Biochemist: The target is coenzyme F420H(2) oxidase (FprA) from Methanobrevibacter arboriphilus: VTIVYDTMHYSTQKMAHEIAEGIMAEGYDVEMFFLHEDERSEIVKSILDSKAIAIGAPTINDEPYPSIGDLMYYLKGLRFERTGIKRKAVTFGSMGGKGGTPASLGKDLGEYGFDVVDTCEVYYVPDEEENKACFKLGQKLVEEAKKI

The starting antibody Fv, numbered sequentially along each chain, is: VH: QVQLVQSGAEVKKPGASVKVSCKASGYTFTQYYIHWVRQAPGQGLEWMGRINPSSGSTKYAPRLQDRVTMTRDTSTSTVYMELSSLRSEDTAVYYCARVYYYGSGFDYWGQGTTVTVSS VL: DVVMTQSPLSLPVTLGQPASISCKSSQSLVIYYGKTYLNWFQQRPGQSPRRLIYEVSNLDSGVPDRFSGSGSGTDFTLKISRVEAEDVGVYYCMQGTHRPYTFGQGTRLEIK

The predicted pose of the binder on its target:
């Protein structure tokens, strides 16, 4: 499973970590990538080698970070619908205003050939219940990926 | 409790290689990047590079990229830094450090490993 | 690479008196959303560095409140309101905004 995220604050990173814990609790390995730190070519290779992905970004002024947009544009060009595998996906993120980034990313991933299982969005910093929801999201992602 | 425990001191001759280990405990190893920073005697800190333990992906400081290799073993929660073609100027204390949050600096450091390169 | 310049490089201070350390970067450390990844570390004699302050002004856990950080853009300051004997060591600023990460040359704080 590949988790890719961008963050301005701790919040989206914490969500990514909880999703990863949920995946690992099901006995599966996770490759995690931070967009400002890792190379796009390595991220894309990991996605191509995976049956399941999680993509996360915060919302700033009701728009995703540019680095996430750059990745999404690249994924659009790869034509994942042609790979013969309907990969499972979740999206996640934190918001300080209107929000909607996880839903927008999910819509785009669906158009790119992914089966978007669920989304998770929190206001600012996830509380204890929201951390549990992210953990369960990781478990759900793996359960859906097993059906492939 | 987060801990980074490094391998012991090494004495090497010029032209040799050294491989320093950094074993992590107290947290989920694959969720945090590990960086390496060195400090020559009486000098400041120099960033050497970092590894993403989940993927094995690395980035190195341009001055060192031809001589440094970082690897990890997820089964033992250990990161390795290998520096080849050693020179006397590579004599330093080598630290591993964890990055908790993007850009916010290194929240936990290993105890340091002294590498002495003498001719 | 972003050059981080500290001043002074040596700082003898009388116990109980304030101390101030300047750190200047060769490029702005501000990213899109106003975040500034400037960090301060303390290295006591014979020890590994310890983070004191992250993101300009946030004290790390367990750091006494006599430490404070301020600044913006390219100019940053670490202050100690009342120097204590345990504060002896070398202080480094570090930028985490631009790759590669870079440190200042260090400021050695000594009790005179």
């Amino acid at each position: 499973v590949t988790i890719v995220y961008d963050t301005m604050h701790y919040s989206t990173q914490k969500m990514a970590h909880e999703i990863a814990e949920g995946i690992m609790a099901e006995g599966y390995d996770v490759e995690m990538f931070f967009l400002h730190e890792d190379e796009r070519s390595e991220i894309v290779k990991s996605i191509l080698d995976s049956k399941a992905i999680a993509i996360g970004a915060p919302t700033i002024n009701d728009e995703p970070y540019p680095s996430i947009g750059d990745l999404m544009y690249y994924l659009k060009g790869l034509r994942f619908e042609r790979t013969g595998i309907k990969r499972k996906a979740v999206t996640f993120g934190s918001m300080g205003g209107k929000g909607g980034t996880p839903a927008s990313l999910g819509k785009d991933l669906g158009e790119y050939g992914f089966d978007v299982v669920d989304t998770c969005e929190v206001y600012y910093v996830p509380d204890e219940e929201e951390n549990k929801a992210c953990f369960k999201l990781g478990q759900k992602l793996v359960e859906e990926a097993k059906k492939i | 409790q987060v801990q980074l425990v490094q391998s012991g001191a090494e004495v090497k001759k010029p032209g040799a290689s050294v491989k320093v280990s950094c074993k992590a405990s107290g947290y989920t190893f694959t969720q945090y990047y590990i960086h390496w920073v060195r400090q020559a005697p009486g000098q400041g800190l120099e960033w050497m590079g970092r590894i993403n333990p989940s993927s094995g992906s690395t980035k190195y400081a341009p001055r060192l990229q031809d001589r440094v290799t970082m690897t990890r073993d997820t089964s033992t929660s250990t990161v390795y830094m290998e520096l080849s073609s050693l020179r006397s100027e590579d004599t330093a204390v080598y630290y591993c450090a964890r990055v908790y949050y993007y850009g916010s600096g290194f929240d936990y450091w290993g105890q340091g490993t002294t590498v002495t390169v003498s001719s | 690479d972003v050059v981080m310049t500290q001043s002074p490089l040596s700082l003898p201070v009388t116990l109980g008196q304030p101390a101030s350390i300047s750190c200047k970067s060769s490029q702005s450390l501000v990213i899109y959303y106003g975040k500034t990844y400037l960090n301060w570390f303390q290295q006591r004699p014979g020890q590994s560095p310890r983070r004191l302050i992250y993101e300009v002004s946030n004290l790390d856990s367990g750091v006494p409140d006599r430490f404070s950080g301020s600044g913006s853009g390219t100019d940053f300051t670490l202050k100690i309101s009342r120097v204590e004997a345990e504060d002896v060591g070398v202080y480094y600023c570090m930028q985490g905004t631009h790759r590669p990460y870079t440190f200042g040359q260090g400021t050695r704080l000594e009790i005179k």

Structural biologist: All the structures and outcomes we discuss are computed predictions, not measurements.

Biochemist: What does VL Tyr32Asn do?

Structural biologist: It comes out about level with the starting design, which remains our template. Neither side chain at this CDR-L1 position makes steady contact with the target.

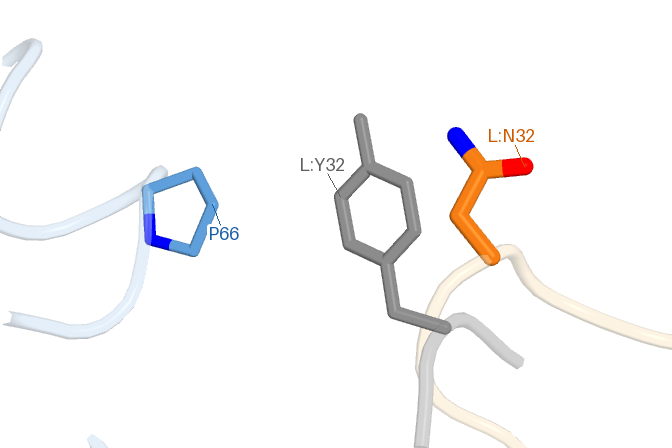
VL Tyr32Asn is shown near target Pro66, with the old side chain gray, the new one orange and the target blue. The close-ups each come from a single predicted structure, whose polar contacts are dashed; the text goes by what most predictions agree on, which may be fewer bonds.

Biochemist: And VL Tyr32Thr?

Structural biologist: The prediction is essentially unchanged, so the template stays. Threonine offers a hydroxyl on a short, branched side chain, but it too finds no lasting partner on the target.

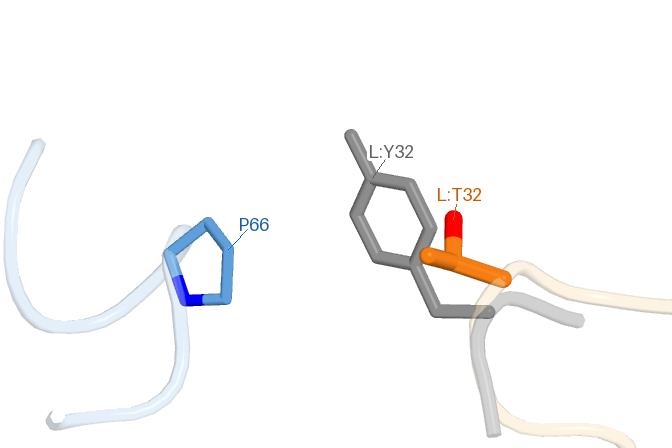
VL Tyr32Thr is shown near target Pro66.

Biochemist: What about VL Tyr32Ser?

Structural biologist: That is a predicted gain, and this mutant becomes the template. Serine just grazes target Tyr65, whereas tyrosine has no steady contact. Its small size may suit the loop better than tyrosine, asparagine or threonine, but so faint a contact hardly explains the gain.

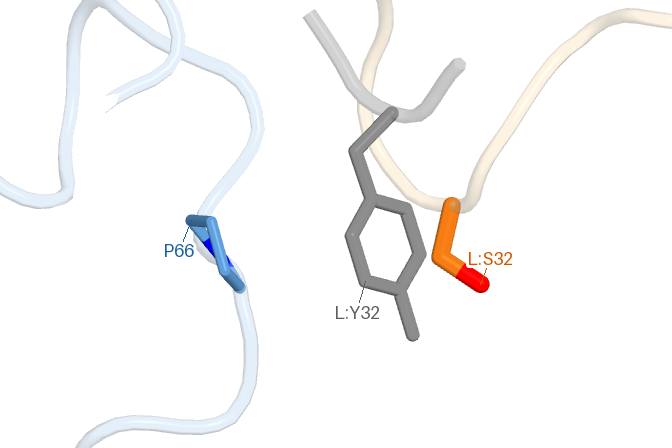
VL Tyr32Ser is shown near target Pro66.

Biochemist: How does VH Tyr33His fare?

Structural biologist: It comes out far behind in the prediction. This CDR-H1 tyrosine lies against target Phe34, Glu37 and Asp38, and hydrogen-bonds to Asp38 and the Phe34 backbone. The mutant cannot be placed reliably on the target, so I can only infer that the shorter histidine fails to span those partners.

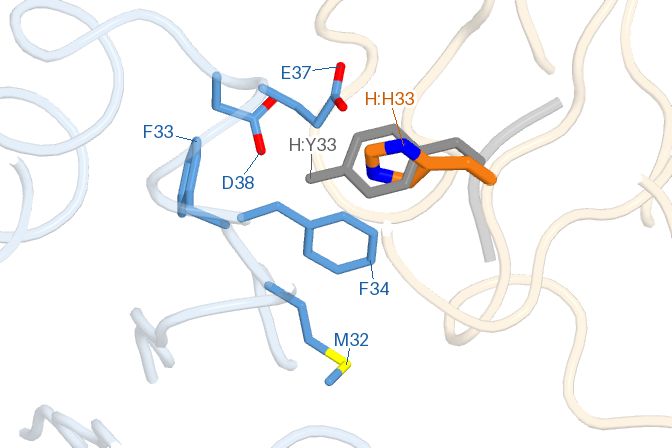
VH Tyr33His is shown with target Met32, Phe33, Phe34, Glu37 and Asp38.

Biochemist: What happens with VH Lys59Met, in CDR-H2?

Structural biologist: A large predicted loss. Lysine forms a salt bridge with target Glu39 and a hydrogen bond to the backbone of target Glu37. Methionine has a similar length but can supply neither interaction. That is the likely cost, although the mutant yields no trustworthy structure of the complex.

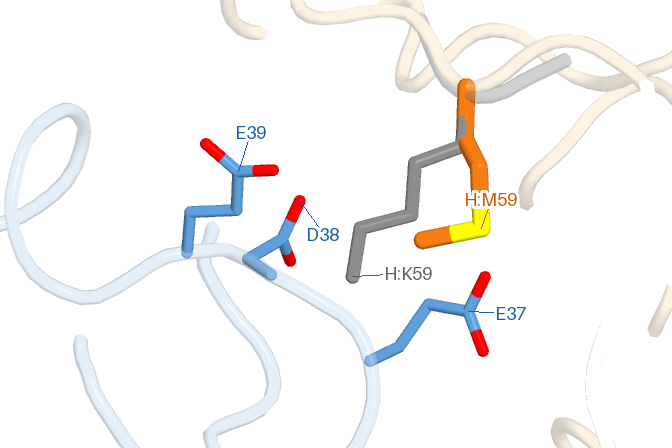
VH Lys59Met is shown with target Glu37, Asp38 and Glu39.

Biochemist: Back in CDR-L1, what about VL Ile31Arg?

Structural biologist: It is predicted to destabilize the complex severely. Isoleucine has no steady target contact to lose, and the mutant's binding mode is uncertain, so contacts offer no explanation. Perhaps a long, charged side chain is hard to accommodate here.

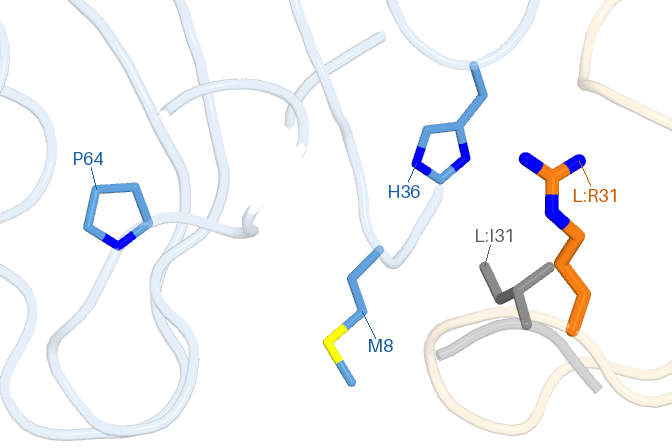
VL Ile31Arg is shown with target Met8, His36 and Pro64.

Biochemist: And VL Ile31Phe?

Structural biologist: This mutant comes out far ahead in the prediction and becomes the template, keeping VL Ser32. Phenylalanine rests against target His36, which isoleucine does not engage. Nearby, VL Lys35 trades a hydrogen bond to the target's Met8 backbone for one to His9. Given the arginine result, I infer that a flat, uncharged ring matters more than reach alone.

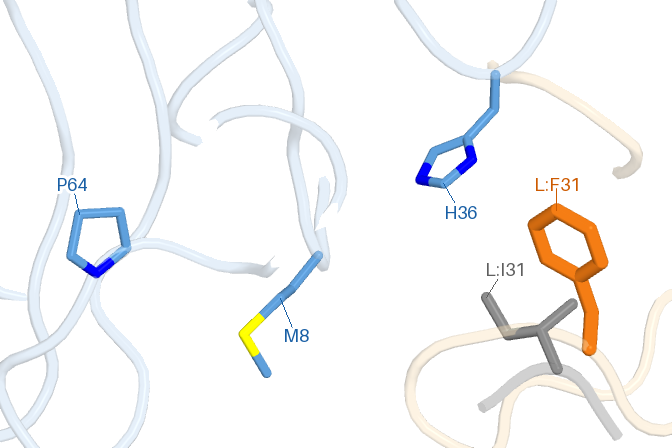
VL Ile31Phe is shown with target Met8, His36 and Pro64.

Biochemist: What comes of pairing VH Thr28Val with VH Tyr102Asn?

Structural biologist: The predicted loss is large. In the template, Thr28 in CDR-H1 hydrogen-bonds to target Glu21, while Tyr102 in CDR-H3 covers target Phe34, His36 and Glu37. Valine lacks the hydroxyl and asparagine lacks the ring. With both changed and no dependable model of the complex, either could be responsible.

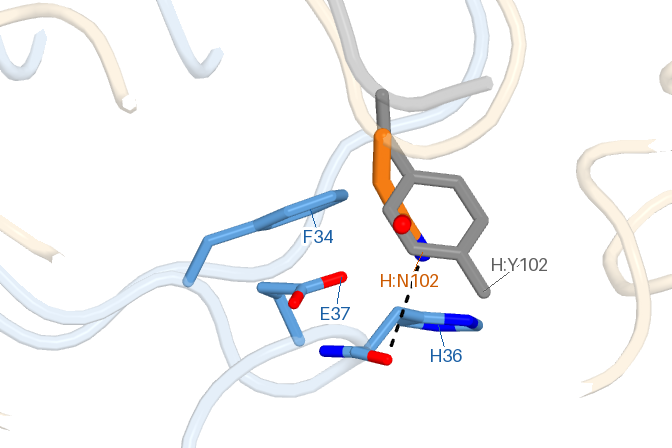
VH Tyr102Asn is shown with target Phe34, His36 and Glu37.

Biochemist: And VH Thr28Asn with VH Tyr102Leu?

Structural biologist: That pair comes out behind in the prediction. Asparagine preserves the hydrogen bond to target Glu21, and leucine still meets target Phe34 and His36, but no longer Glu37. VH Tyr101 and VL Lys35 also lose contacts with target His9. Leucine may cover this patch less well than a ring, though the two substitutions cannot be separated.

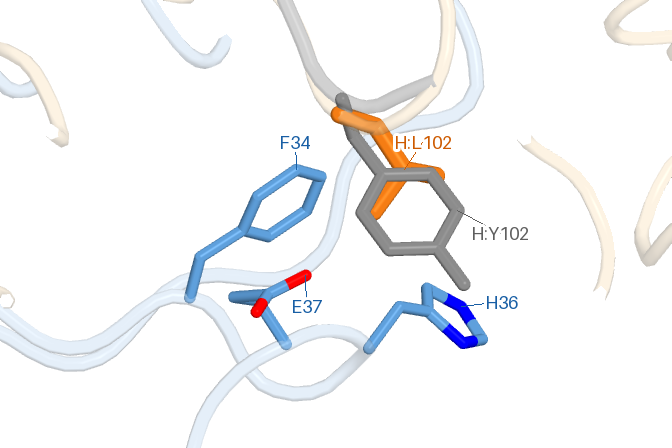
VH Tyr102Leu is shown with target Phe34, His36 and Glu37.

Biochemist: How about VH Asn52Met with VH Tyr102Met?

Structural biologist: Together they are predicted to destabilize the complex. Asn52 in CDR-H2 hydrogen-bonds to the target's Asp38 and Met32 backbone, whereas its replacement only leans on Met32. Methionine at VH 102 keeps target Phe34 and His36 but loses Glu37, and VH Tyr33 gives up its bond to the target's Phe34 backbone. The thinner polar network plausibly contributes, but neither substitution can be blamed alone.

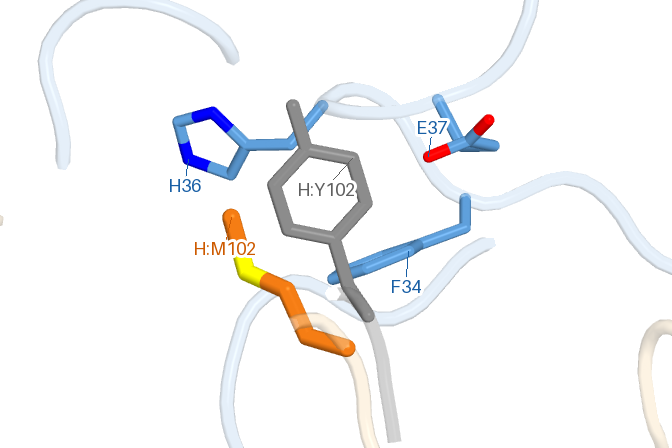
VH Tyr102Met is shown with target Phe34, His36 and Glu37.

Biochemist: What about VH Gln31His with VH Tyr102Trp?

Structural biologist: There is a slight predicted gain, and both enter the template. In CDR-H1, histidine retains glutamine's hydrogen bond to target Glu21 and the one from its own backbone to target His17. It gives up the other His17 bonds and the contact with target Met32, but now lies against Glu21. Tryptophan keeps tyrosine's packing with target Phe34, His36 and Glu37 and adds a hydrogen bond to Glu37, presumably through its ring NH. The small advantage could come from either substitution or both.

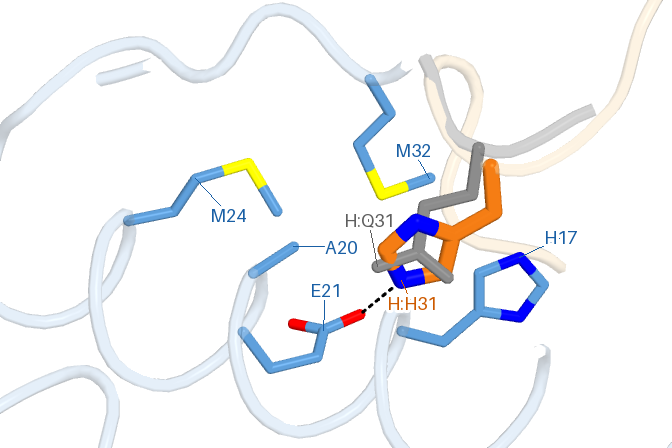
VH Gln31His is shown with target His17, Ala20, Glu21, Met24 and Met32.

Biochemist: How does VL Tyr33Leu compare?

Structural biologist: It falls behind the template in the prediction. This CDR-L1 tyrosine hydrogen-bonds to target Asp6 and nestles among target Thr7, Met8, Ile60 and Tyr65. Leucine retains only Met8 and Tyr65, suggesting that hydrophobicity alone cannot replace the ring's reach and polar tip.

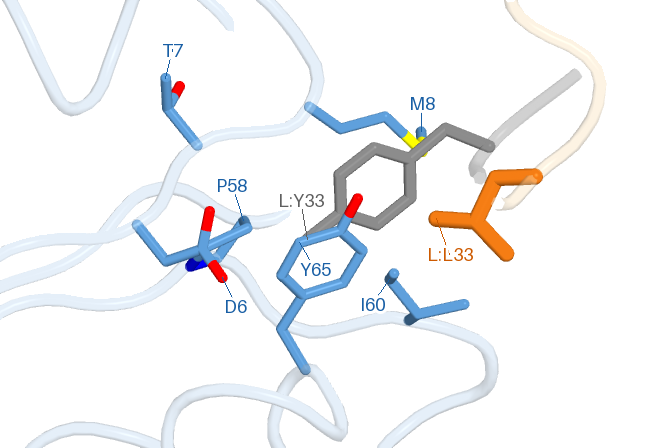
VL Tyr33Leu is shown with target Asp6, Thr7, Met8, Pro58, Ile60 and Tyr65.

Biochemist: What does VH Ser54Ile do?

Structural biologist: It is predicted to destabilize the complex greatly. This CDR-H2 serine sits against a target strand, touching Glu31 and hydrogen-bonding to the Met32 backbone. Isoleucine removes the hydroxyl and adds branched bulk that may crowd the strand, though no reliable bound arrangement emerges to confirm that.

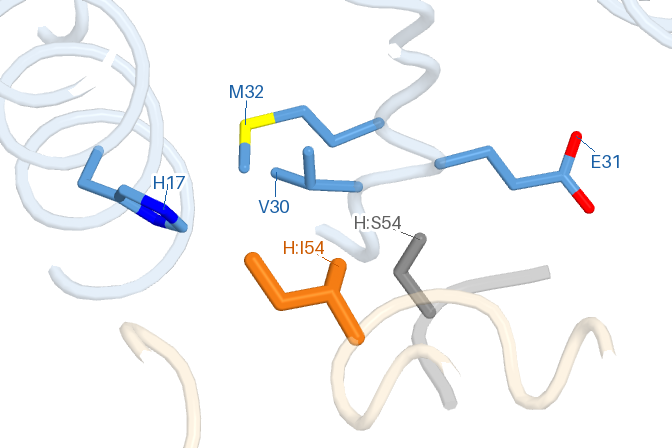
VH Ser54Ile is shown with target His17, Val30, Glu31 and Met32.

Biochemist: And VH His31Ile with VH Asn52Ile?

Structural biologist: The pair brings a large predicted loss. In the template, histidine bonds to target His17 and Glu21, and asparagine to target Met32 and Asp38. Isoleucine side chains cannot hydrogen-bond, which probably matters, but the mutant's placement is too uncertain to describe, and each substitution's share is unknown.

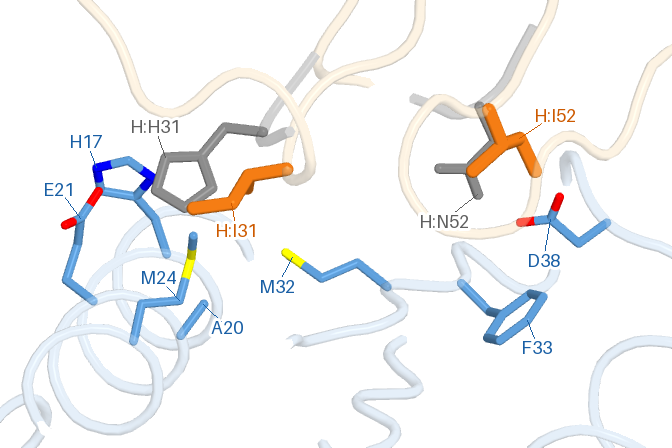
VH His31Ile and VH Asn52Ile are shown with target residues including His17, Glu21, Met32 and Asp38.

Biochemist: Which design is best overall?

Structural biologist: The one carrying VL Ile31Phe, VL Tyr32Ser, VH Gln31His and VH Tyr102Trp: VH: QVQLVQSGAEVKKPGASVKVSCKASGYTFTHYYIHWVRQAPGQGLEWMGRINPSSGSTKYAPRLQDRVTMTRDTSTSTVYMELSSLRSEDTAVYYCARVYYWGSGFDYWGQGTTVTVSS VL: DVVMTQSPLSLPVTLGQPASISCKSSQSLVFSYGKTYLNWFQQRPGQSPRRLIYEVSNLDSGVPDRFSGSGSGTDFTLKISRVEAEDVGVYYCMQGTHRPYTFGQGTRLEIK

It comes out far ahead of the start in the prediction, with moderate confidence in the interface. In this model, VL Ser32 both touches and hydrogen-bonds to target Tyr65.

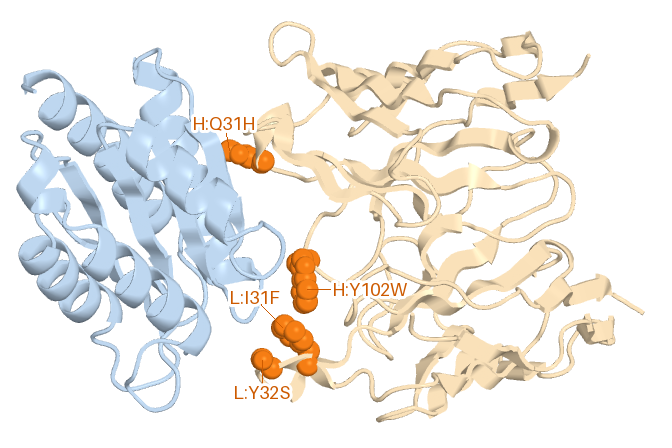
The whole final complex is shown with the target pale blue, the binder pale orange and side chains that differ from the start as orange spheres.

Biochemist: So what does this target want from a binder?

Structural biologist: The predictions favor aromatic rings around target Phe34, His36 and Glu37: phenylalanine at VL 31, tyrosine at VH 33, and tryptophan or tyrosine at VH 102. Near target Tyr65, they favor a small serine at VL 32 beside a tyrosine at VL 33 that reaches target Asp6.

The target's acidic Glu37 to Glu39 loop pairs with positive charges, from VH Lys59 and from the unvaried VH Arg50 and VL Arg99. Compact polar residues at VH 52 and 54 suit the target's Met32 backbone, and hydrogen-bonding side chains at VH 28 and 31 suit target Glu21. The evidence for VH 28, 31, 52 and 102 comes only from paired substitutions.

The predictions disfavor exchanging those polar contacts for purely hydrophobic side chains, shrinking the contacting rings, or placing arginine at VL 31.